Q: The target is a SpoIIAA-like protein from Pontibacter: MLMEVRNTFGKPIHEIEYVEEMDIVEATWFSAASKKEIKQALSLSLMVHEQMHCSYRLDDITKLAVQRADVRTWLQKAWLPLACRAGIAYVAYIDDLSSFGEAAGEANHAGCIGSLVEVRFFTDRESGLNWLKSNQTAGL

The starting binder is a nanobody, numbered sequentially along its chain: QLQLVESGGGLVQAGGSLRLSCTASGSANFMGWFRQGPGKEREFVAVISWGEGRTYYVDSVKGRFTISRDNAKNTLYLQMNSLKSEDTAVYYCAAFVLRPGIKTYWGKGTRVTVSS

Co-folded model of the target and the binder:
Amino acid sequence: MLMEVRNTFGKPIHEIEYVEEMDIVEATWFSAASKKEIKQALSLSLMVHEQMHCSYRLDDITKLAVQRADVRTWLQKAWLPLACRAGIAYVAYIDDLSSFGEAAGEANHAGCIGSLVEVRFFTDRESGLNWLKSNQTAGL
Amino acid sequence: QLQLVESGGGLVQAGGSLRLSCTASGSANFMGWFRQGPGKEREFVAVISWGEGRTYYVDSVKGRFTISRDNAKNTLYLQMNSLKSEDTAVYYCAAFVLRPGIKTYWGKGTRVTVSS
């Protein structure tokens, strides 16, 4: 079961699922929403992370059309402090136009008492999931 | 199985105020308000976490609407001030239960009509 967010024209812009067996939040972006619409969709997404105490996120941006690079930039600059506050530590972006295993670099942010959010890009869901799982087991 | 019953809707003049209530039959991780205006899809208005009281609002209602809860009564509220004609909608209470997967429960809705 997933949560769906729609724009005022009834088109889905964001889907959110908590995958309990993997302890990840999996999210999908469907259209080039305005920054206002993205902020609204993220409010629900952040609430899920906070409520589940889930540090692991997969964002599928493969369905965004022409604004994918702008969304990547905004997510890194504006979103990461909010993500850190919600307890997120690892984000895998699925972008079928990116290089496999491309590290976007560590995202170091001061907004969360020295905590870091690590962001990486993958060309497919399975690669992103494997990376998230490897970081979950490293903490055991 | 979670039942949600909204109340408090009605007719109000622009600039006026209204308070919606939603009583839940059980527990949820967070609850919120959504609205569906004439000819539109349901849209997000506000959410609140049941334990911590963290809130998020759609930008169009910030400063005018306040979401709150009363844990003892298991009741969610929406205080709507400075109402505008574009706030006319059926307002739905929603509850989000996140385990084992996300389940969303909806009330039947309460109608708010803002006259100019």
């Amino acid at each position: 079961m997933l949560m769906e967010v729609r724009n005022t024209f009834g088109k889905p812009i964001h889907e959110i699922e908590y995958v309990e067996e993997m302890d990840i939040v999996e999210a999908t972006w469907f259209s080039a929403a305005s920054k206002k619409e993205i902020k609204q969709a993220l409010s629900l997404s952040l609430m899920v992370h906070e409520q589940m105490h889930c540090s692991y996120r997969l964002d599928d941006i493969t369905k965004l059309a022409v604004q994918r690079a702008d969304v990547r930039t905004w997510l890194q600059k504006a979103w990461l402090p909010l993500a850190c506050r919600a307890g997120i530590a690892y984000v895998a972006y699925i972008d079928d136009l990116s290089s496999f295993g491309e590290a976007a670099g560590e995202a170091n942010h001061a907004g969360c008492i020295g905590s870091l959010v690590e962001v990486r890009f993958f060309t497919d869901r399975e690669s992103g999931l494997n990376w998230l799982k490897s970081n979950q087991t490293a903490g055991l | 199985q979670l039942q949600l019953v909204e109340s408090g809707g009605g007719l109000v003049q622009a600039g006026g105020s209204l308070r919606l209530s939603c009583t839940a039959s059980g527990s949820a991780n967070f609850m919120g308000w959504f609205r569906q205006g004439p000819g539109k899809e349901r849209e997000f208005v506000a959410v609140i976490s049941w334990g911590e009281g963290r809130t998020y609002y759609v930008d169009s209602v910030k400063g005018r609407f306040t979401i709150s809860r009363d844990n003892a009564k298991n009741t969610l509220y929406l205080q709507m001030n400075s109402l505008k004609s574009e706030d006319t909608a059926v307002y739905y209470c929603a509850a989000f239960v996140l385990r084992p997967g996300i389940k969303t429960y909806w009330g039947k809705g309460t109608r708010v009509t803002v006259s100019s």

A: All structures and binding outcomes here are computed predictions, not measurements.

Q: If the binder carries F30->W, S49->M and R54->W, does its binding get stronger?

A: No, it is predicted to weaken sharply. In the starting binder, F30 and S49 rest against target M47, and R54 forms a salt bridge with target E50. The variant has no reliable pose, but lost charge pairing and added bulk are plausible causes.

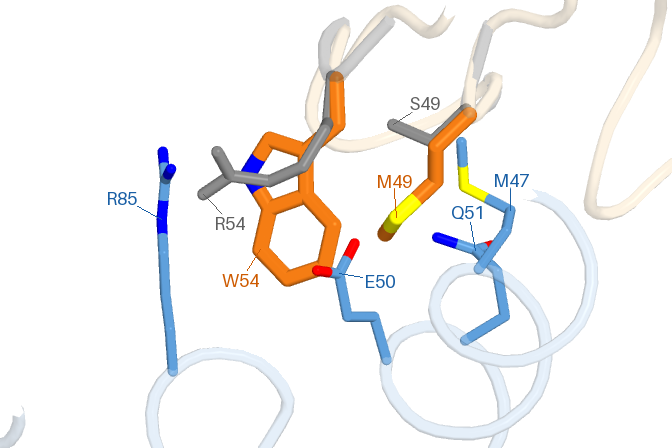
R54->W and S49->M overlaid on the earlier pose, with old side chains gray, new ones orange, and target M47, E50, Q51 and R85 blue. These views use one predicted model apiece and draw its polar contacts as dashes; the text goes by what most predictions agree on, which may be fewer bonds.

Q: Are N29->D, R54->L and L98->F likely to hurt the interaction?

A: Yes, the predicted loss is large. Binder N29 touches target Q51, while L98 lies against target V48, Q51 and M52. The new contacts are uncertain, though leucine at 54 cannot keep the salt bridge.

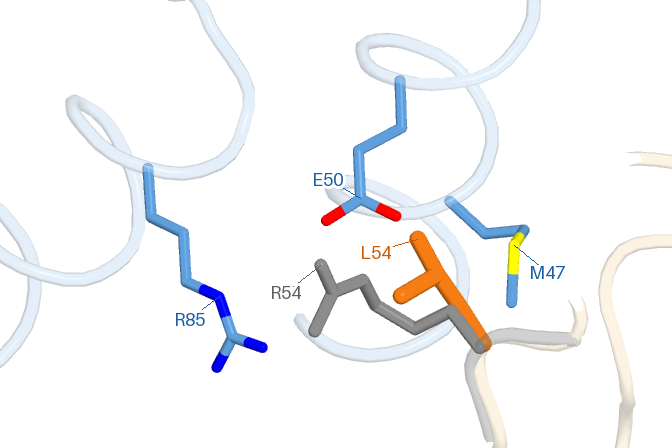
R54->L overlaid on the earlier pose, near target M47, E50 and R85.

Q: Should E52->L with L98->I be avoided?

A: Yes, predicted binding drops steeply, with no dependable placement. Leucine cannot reproduce binder E52's hydrogen bond to target Q51, and isoleucine, branching nearer the backbone, may fit position 98 poorly.

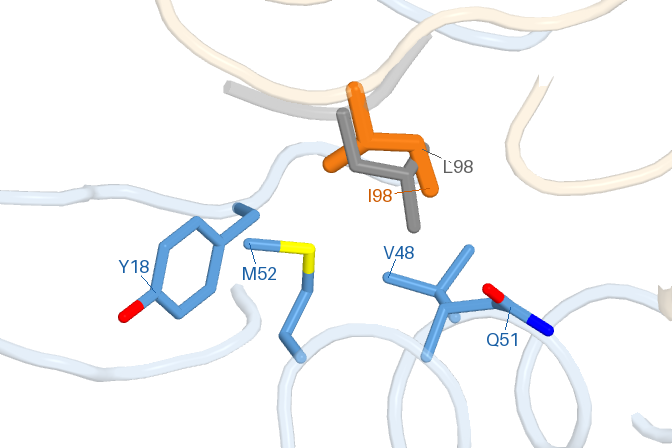
L98->I beside target V48, Q51 and M52.

Q: Does a variant with Y56->W, P100->K and G101->A retain, exceed or fall short of the running best's binding?

A: It is predicted to fall far short. Binder Y56 lies along target S43, L46 and M47 and hydrogen-bonds to E50, whereas binder P100 and G101 make little contact. Tryptophan is larger and lacks the hydroxyl, which may matter, but the new arrangement is unresolved.

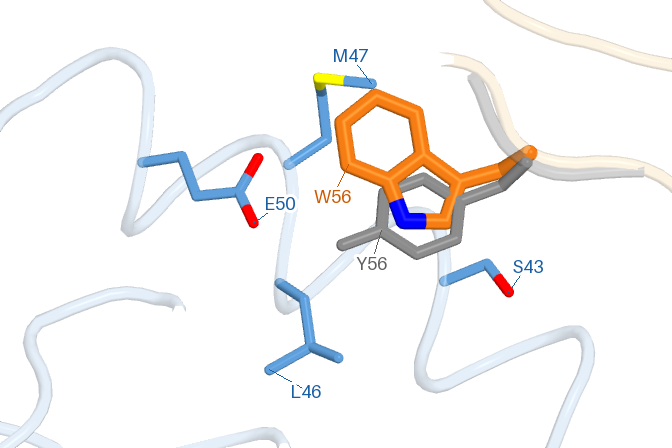
Y56->W overlaid on the earlier pose, near target S43, L46, M47 and E50.

Q: Evaluate F30->L with P100->G: better binder, worse or equivalent?

A: Worse, by prediction. Binder F30 covers target M47 and V48, and P100 grazes target E20. Leucine offers less surface and glycine may loosen the loop, but without a trustworthy pose neither can be singled out.

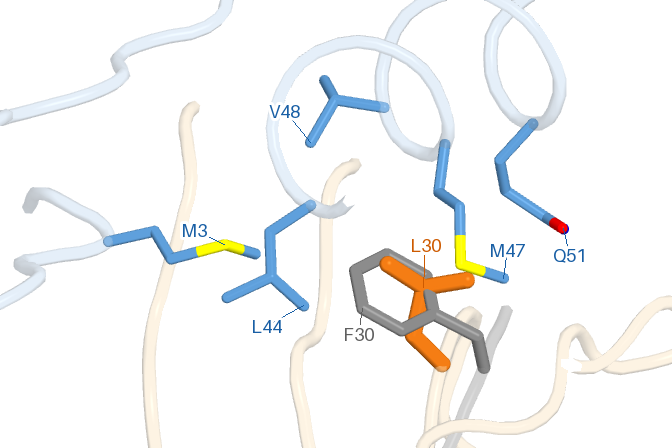
F30->L beside target M47, V48 and Q51.

Q: Would S49->N and R99->L strengthen binding?

A: No, it is expected to become much weaker. Binder R99 pairs with the negative charge of target E20 and leans on M52. No clear pose emerges, but leucine forfeits that pairing, and asparagine at 49 may suit the target's nonpolar M47 poorly.

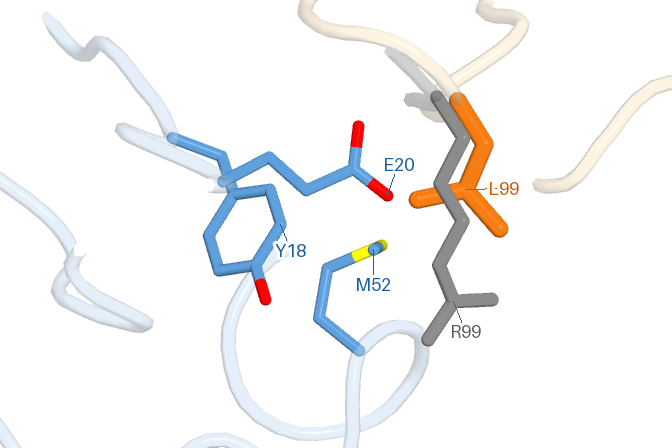
R99->L overlaid on the earlier pose, near target Y18, E20 and M52.

Q: Is the interaction likely to suffer from I48->K, R54->D and Y56->T?

A: Yes, badly, according to the prediction. Binder I48 only brushes target M47, but R54 and Y56 both engage target E50. The new geometry is uncertain; aspartate could repel that glutamate, and threonine is probably too short to reach it.

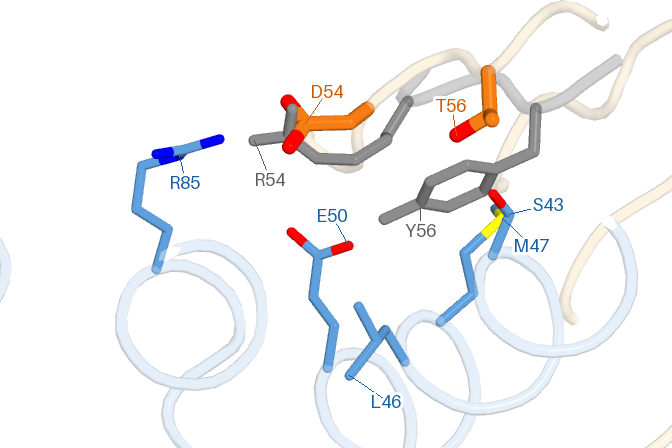
Y56->T and R54->D beside target S43, M47 and E50.

Q: Should S49->N with Y56->L be avoided?

A: Yes, computed binding falls heavily. Both original binder residues touch target M47, and the variant cannot be placed reliably. Leucine keeps position 56 hydrophobic, but may be a poor stand-in for a ring that lies along the helix and bonds to target E50.

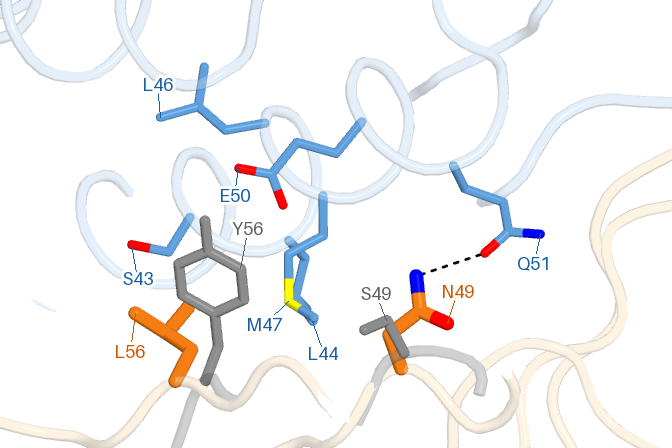
Y56->L and S49->N beside target S43, L46, M47 and E50.

Q: With R54->K, I102->V and K103->S, does the binder match, exceed or trail the running best?

A: It trails far behind in predicted binding. Binder I102 nestles among target M3, I16, E17 and V48, while K103 skims target M1. Lysine keeps the charge at 54 and valine the nonpolar character at 102, so reach or shape may matter, though no firm pose shows this.

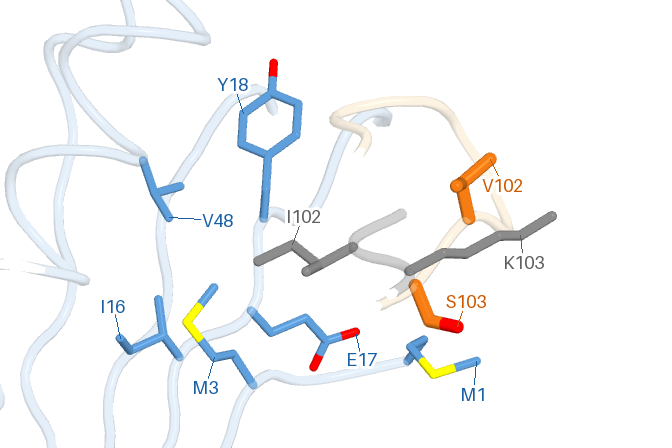
I102->V and K103->S overlaid on the earlier pose, near target M1, M3, I16 and E17.

Q: Do I48->F and R54->E make a better, worse or equivalent binder?

A: A much worse one, as modelled. Its contacts are unresolved, but glutamate would put a like charge beside target E50, and phenylalanine adds bulk at a position that hardly reaches target M47.

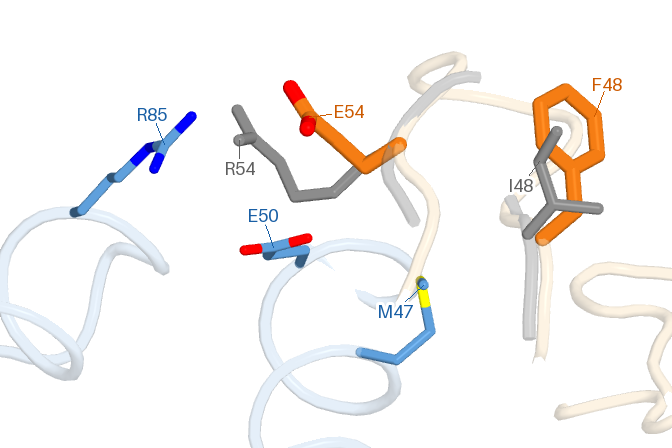
R54->E and I48->F overlaid on the earlier pose, near target M47, E50 and R85.

Q: If the binder carries R54->H, L98->V and K103->Y, does it bind more strongly?

A: No, it is predicted to bind far more weakly, with no settled pose. Mostly neutral histidine is probably a poor partner for target E50, and valine may not span target V48, Q51 and M52 as leucine does.

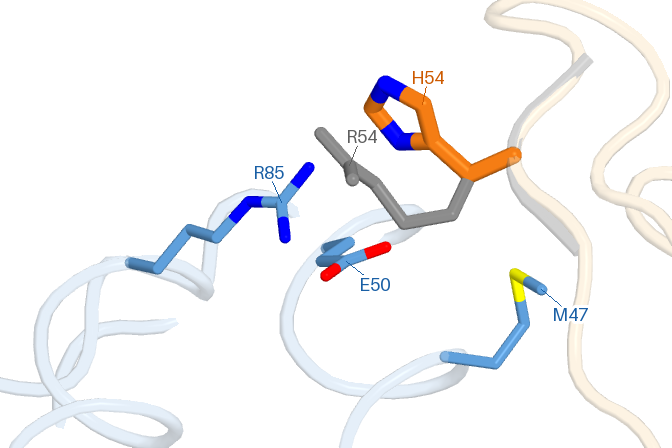
R54->H overlaid on the earlier pose, near target M47, E50 and R85.

Q: Are N29->D, F30->L and F96->Y likely to hurt?

A: No, they are predicted to help greatly, and this variant becomes the running best. Binder D29 adds a hydrogen bond to target Q51, whose amide suits a carboxylate. L30 touches target M47 and V48 more lightly than phenylalanine, and Y96 stays against target M3. Elsewhere, binder I102 gains a backbone hydrogen bond to target E17, and Y56 trades target L46 for Q40.

N29->D and F30->L each appear in an earlier losing step, so context seems to matter, and no single substitution earns the credit.

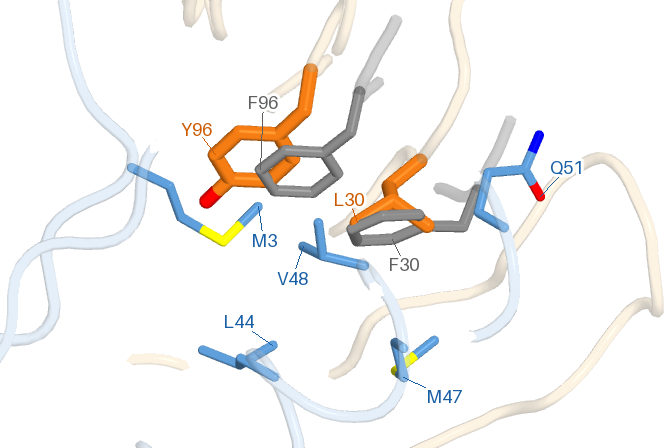
F30->L and F96->Y beside target M3, M47, V48 and Q51.

Q: Should E52->G, Y96->F and P100->G be avoided?

A: As a set, yes: predicted binding drops sharply. Binder F96 still meets target M3, and G100 gains a backbone hydrogen bond to target E20. However, binder I102 loses target M3, I16 and its bond to E17, suggesting a costly loop shift.

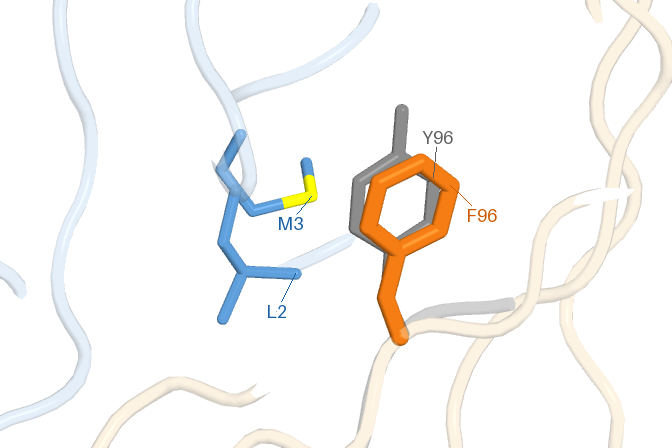
Y96->F beside target L2 and M3.

Q: Does Y96->F with R99->G retain, exceed or fall short of the running best's binding?

A: It falls far short in the prediction, and its placement is unclear. Glycine removes the binder side chain that lies against target Y18 and M52 and forms a salt bridge with E20. Losing the hydroxyl at 96 may also contribute.

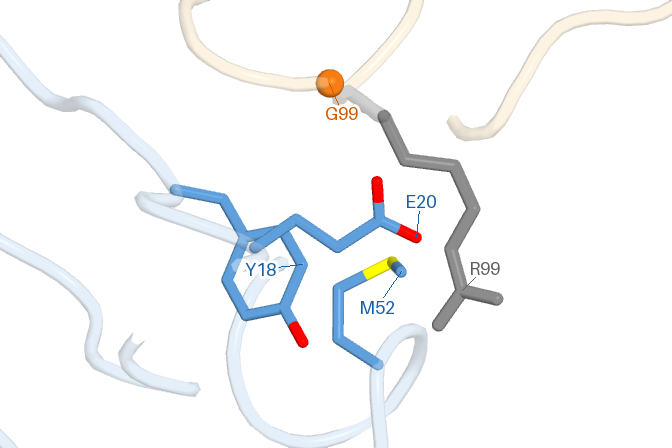
R99->G overlaid on the earlier pose, near target Y18, E20 and M52.

Q: Evaluate V47->I, I48->V and G101->D: better, worse or equivalent?

A: A worse binder, as computed. Binder position 47 still contacts target L44 and M47, position 48 stays marginal, and D101 finds no steady partner. Binder I102 picks up target L2 but loses its backbone bond to E17, which may explain the decline.

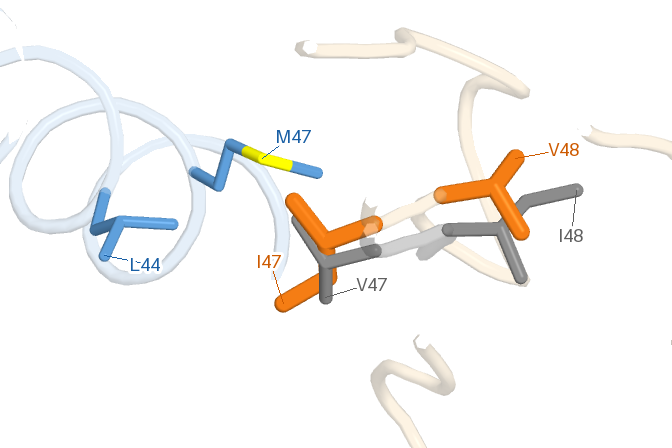
V47->I and I48->V beside target L44 and M47.

Q: Would binding get stronger with D29->H and R99->Y?

A: No, it is expected to weaken greatly. Rings replace the binder's charged partners for target Q51 and E20. Their contacts cannot be assigned, but tyrosine cannot form arginine's salt bridge.

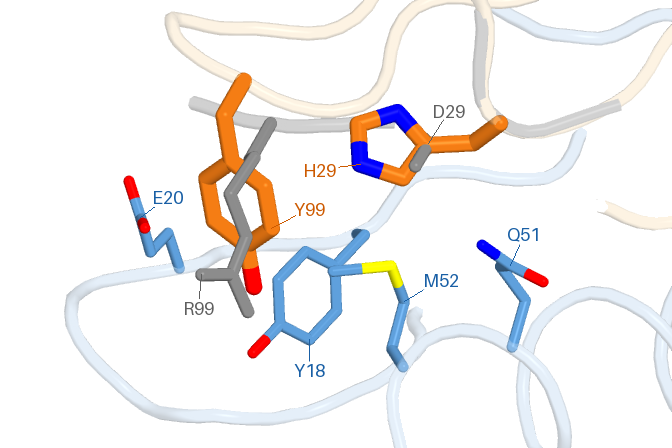
R99->Y and D29->H overlaid on the earlier pose, near target E20, Q51 and M52.

Q: Are A28->I and I102->N likely to harm the interaction?

A: No, predicted binding improves, making this the running best. Binder position 28 has no steady contact before or after. At 102, asparagine gives up isoleucine's contacts with target M3 and I16 and the bond to E17, but stays against E17 and Y18. It hydrogen-bonds to the backbone of target Y18 and, backbone to backbone, with M1. An amide plausibly suits this exposed main chain, although the two substitutions are not tested separately.

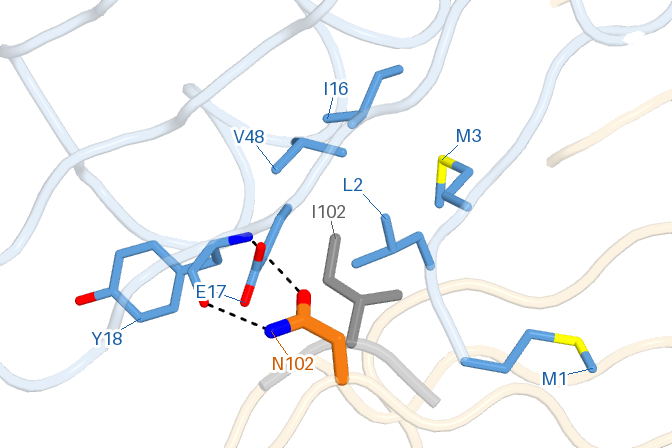
I102->N beside target M1, M3, E17 and Y18.

Q: Should D29->E with R99->V be avoided?

A: Yes, modelled binding drops steeply. Binder D29 hydrogen-bonds to target Q51, and R99 rests on target E20 and M52. No convincing pose results; glutamate may be too long for the first role, or valine too short for the second.

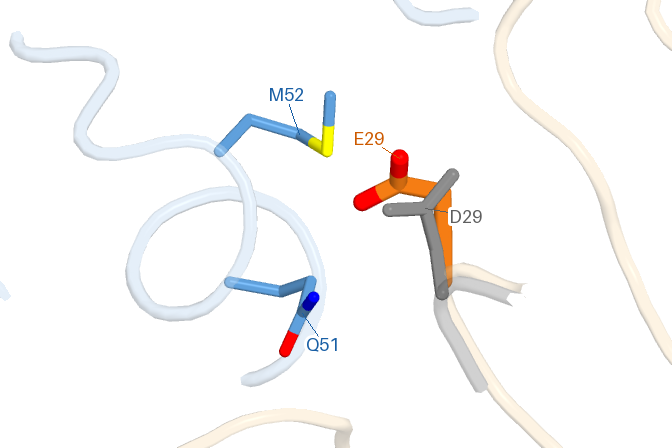
D29->E overlaid on the earlier pose, near target Q51 and M52.

Q: Which design is best overall?

A: The one carrying A28->I, N29->D, F30->L, F96->Y and I102->N. It is predicted to bind far better than the start, with moderate confidence in its interface: QLQLVESGGGLVQAGGSLRLSCTASGSIDLMGWFRQGPGKEREFVAVISWGEGRTYYVDSVKGRFTISRDNAKNTLYLQMNSLKSEDTAVYYCAAYVLRPGNKTYWGKGTRVTVSS

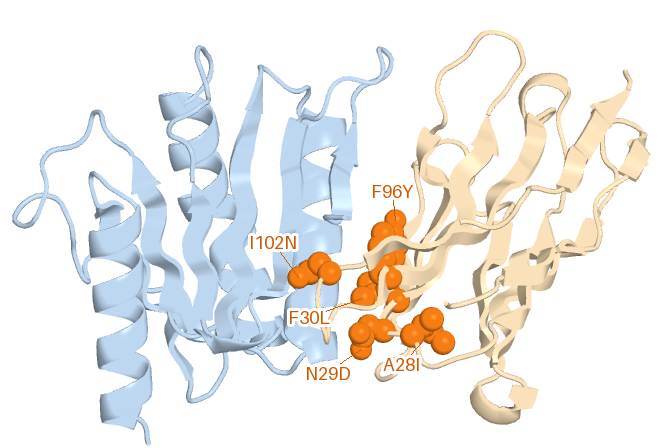
The final complex, with the target pale blue, the binder pale orange and side chains that differ from the start as orange spheres.

Q: What does this target want from a binder?

A: The predictions favor a nonpolar center with polar partners around it. Binder L30, V47 and L98 cover the target's helical L44, M47, V48 and M52. Aromatic binder residues flank them: F44 on target Q40, Y56 on Q40 and S43, and Y96 on M3.

Around these, the predictions favor a short hydrogen-bond acceptor at 29 for target Q51, arginine at 54 for target E50, arginine at 99 against target E20 and M52, and asparagine at 102 for the target's backbone. They disfavor every tested combination that replaces binder R54, Y56, L98 or R99, even conservatively, or puts glycine at 99 or 100. Because the substitutions always come in groups, each preference remains an inference.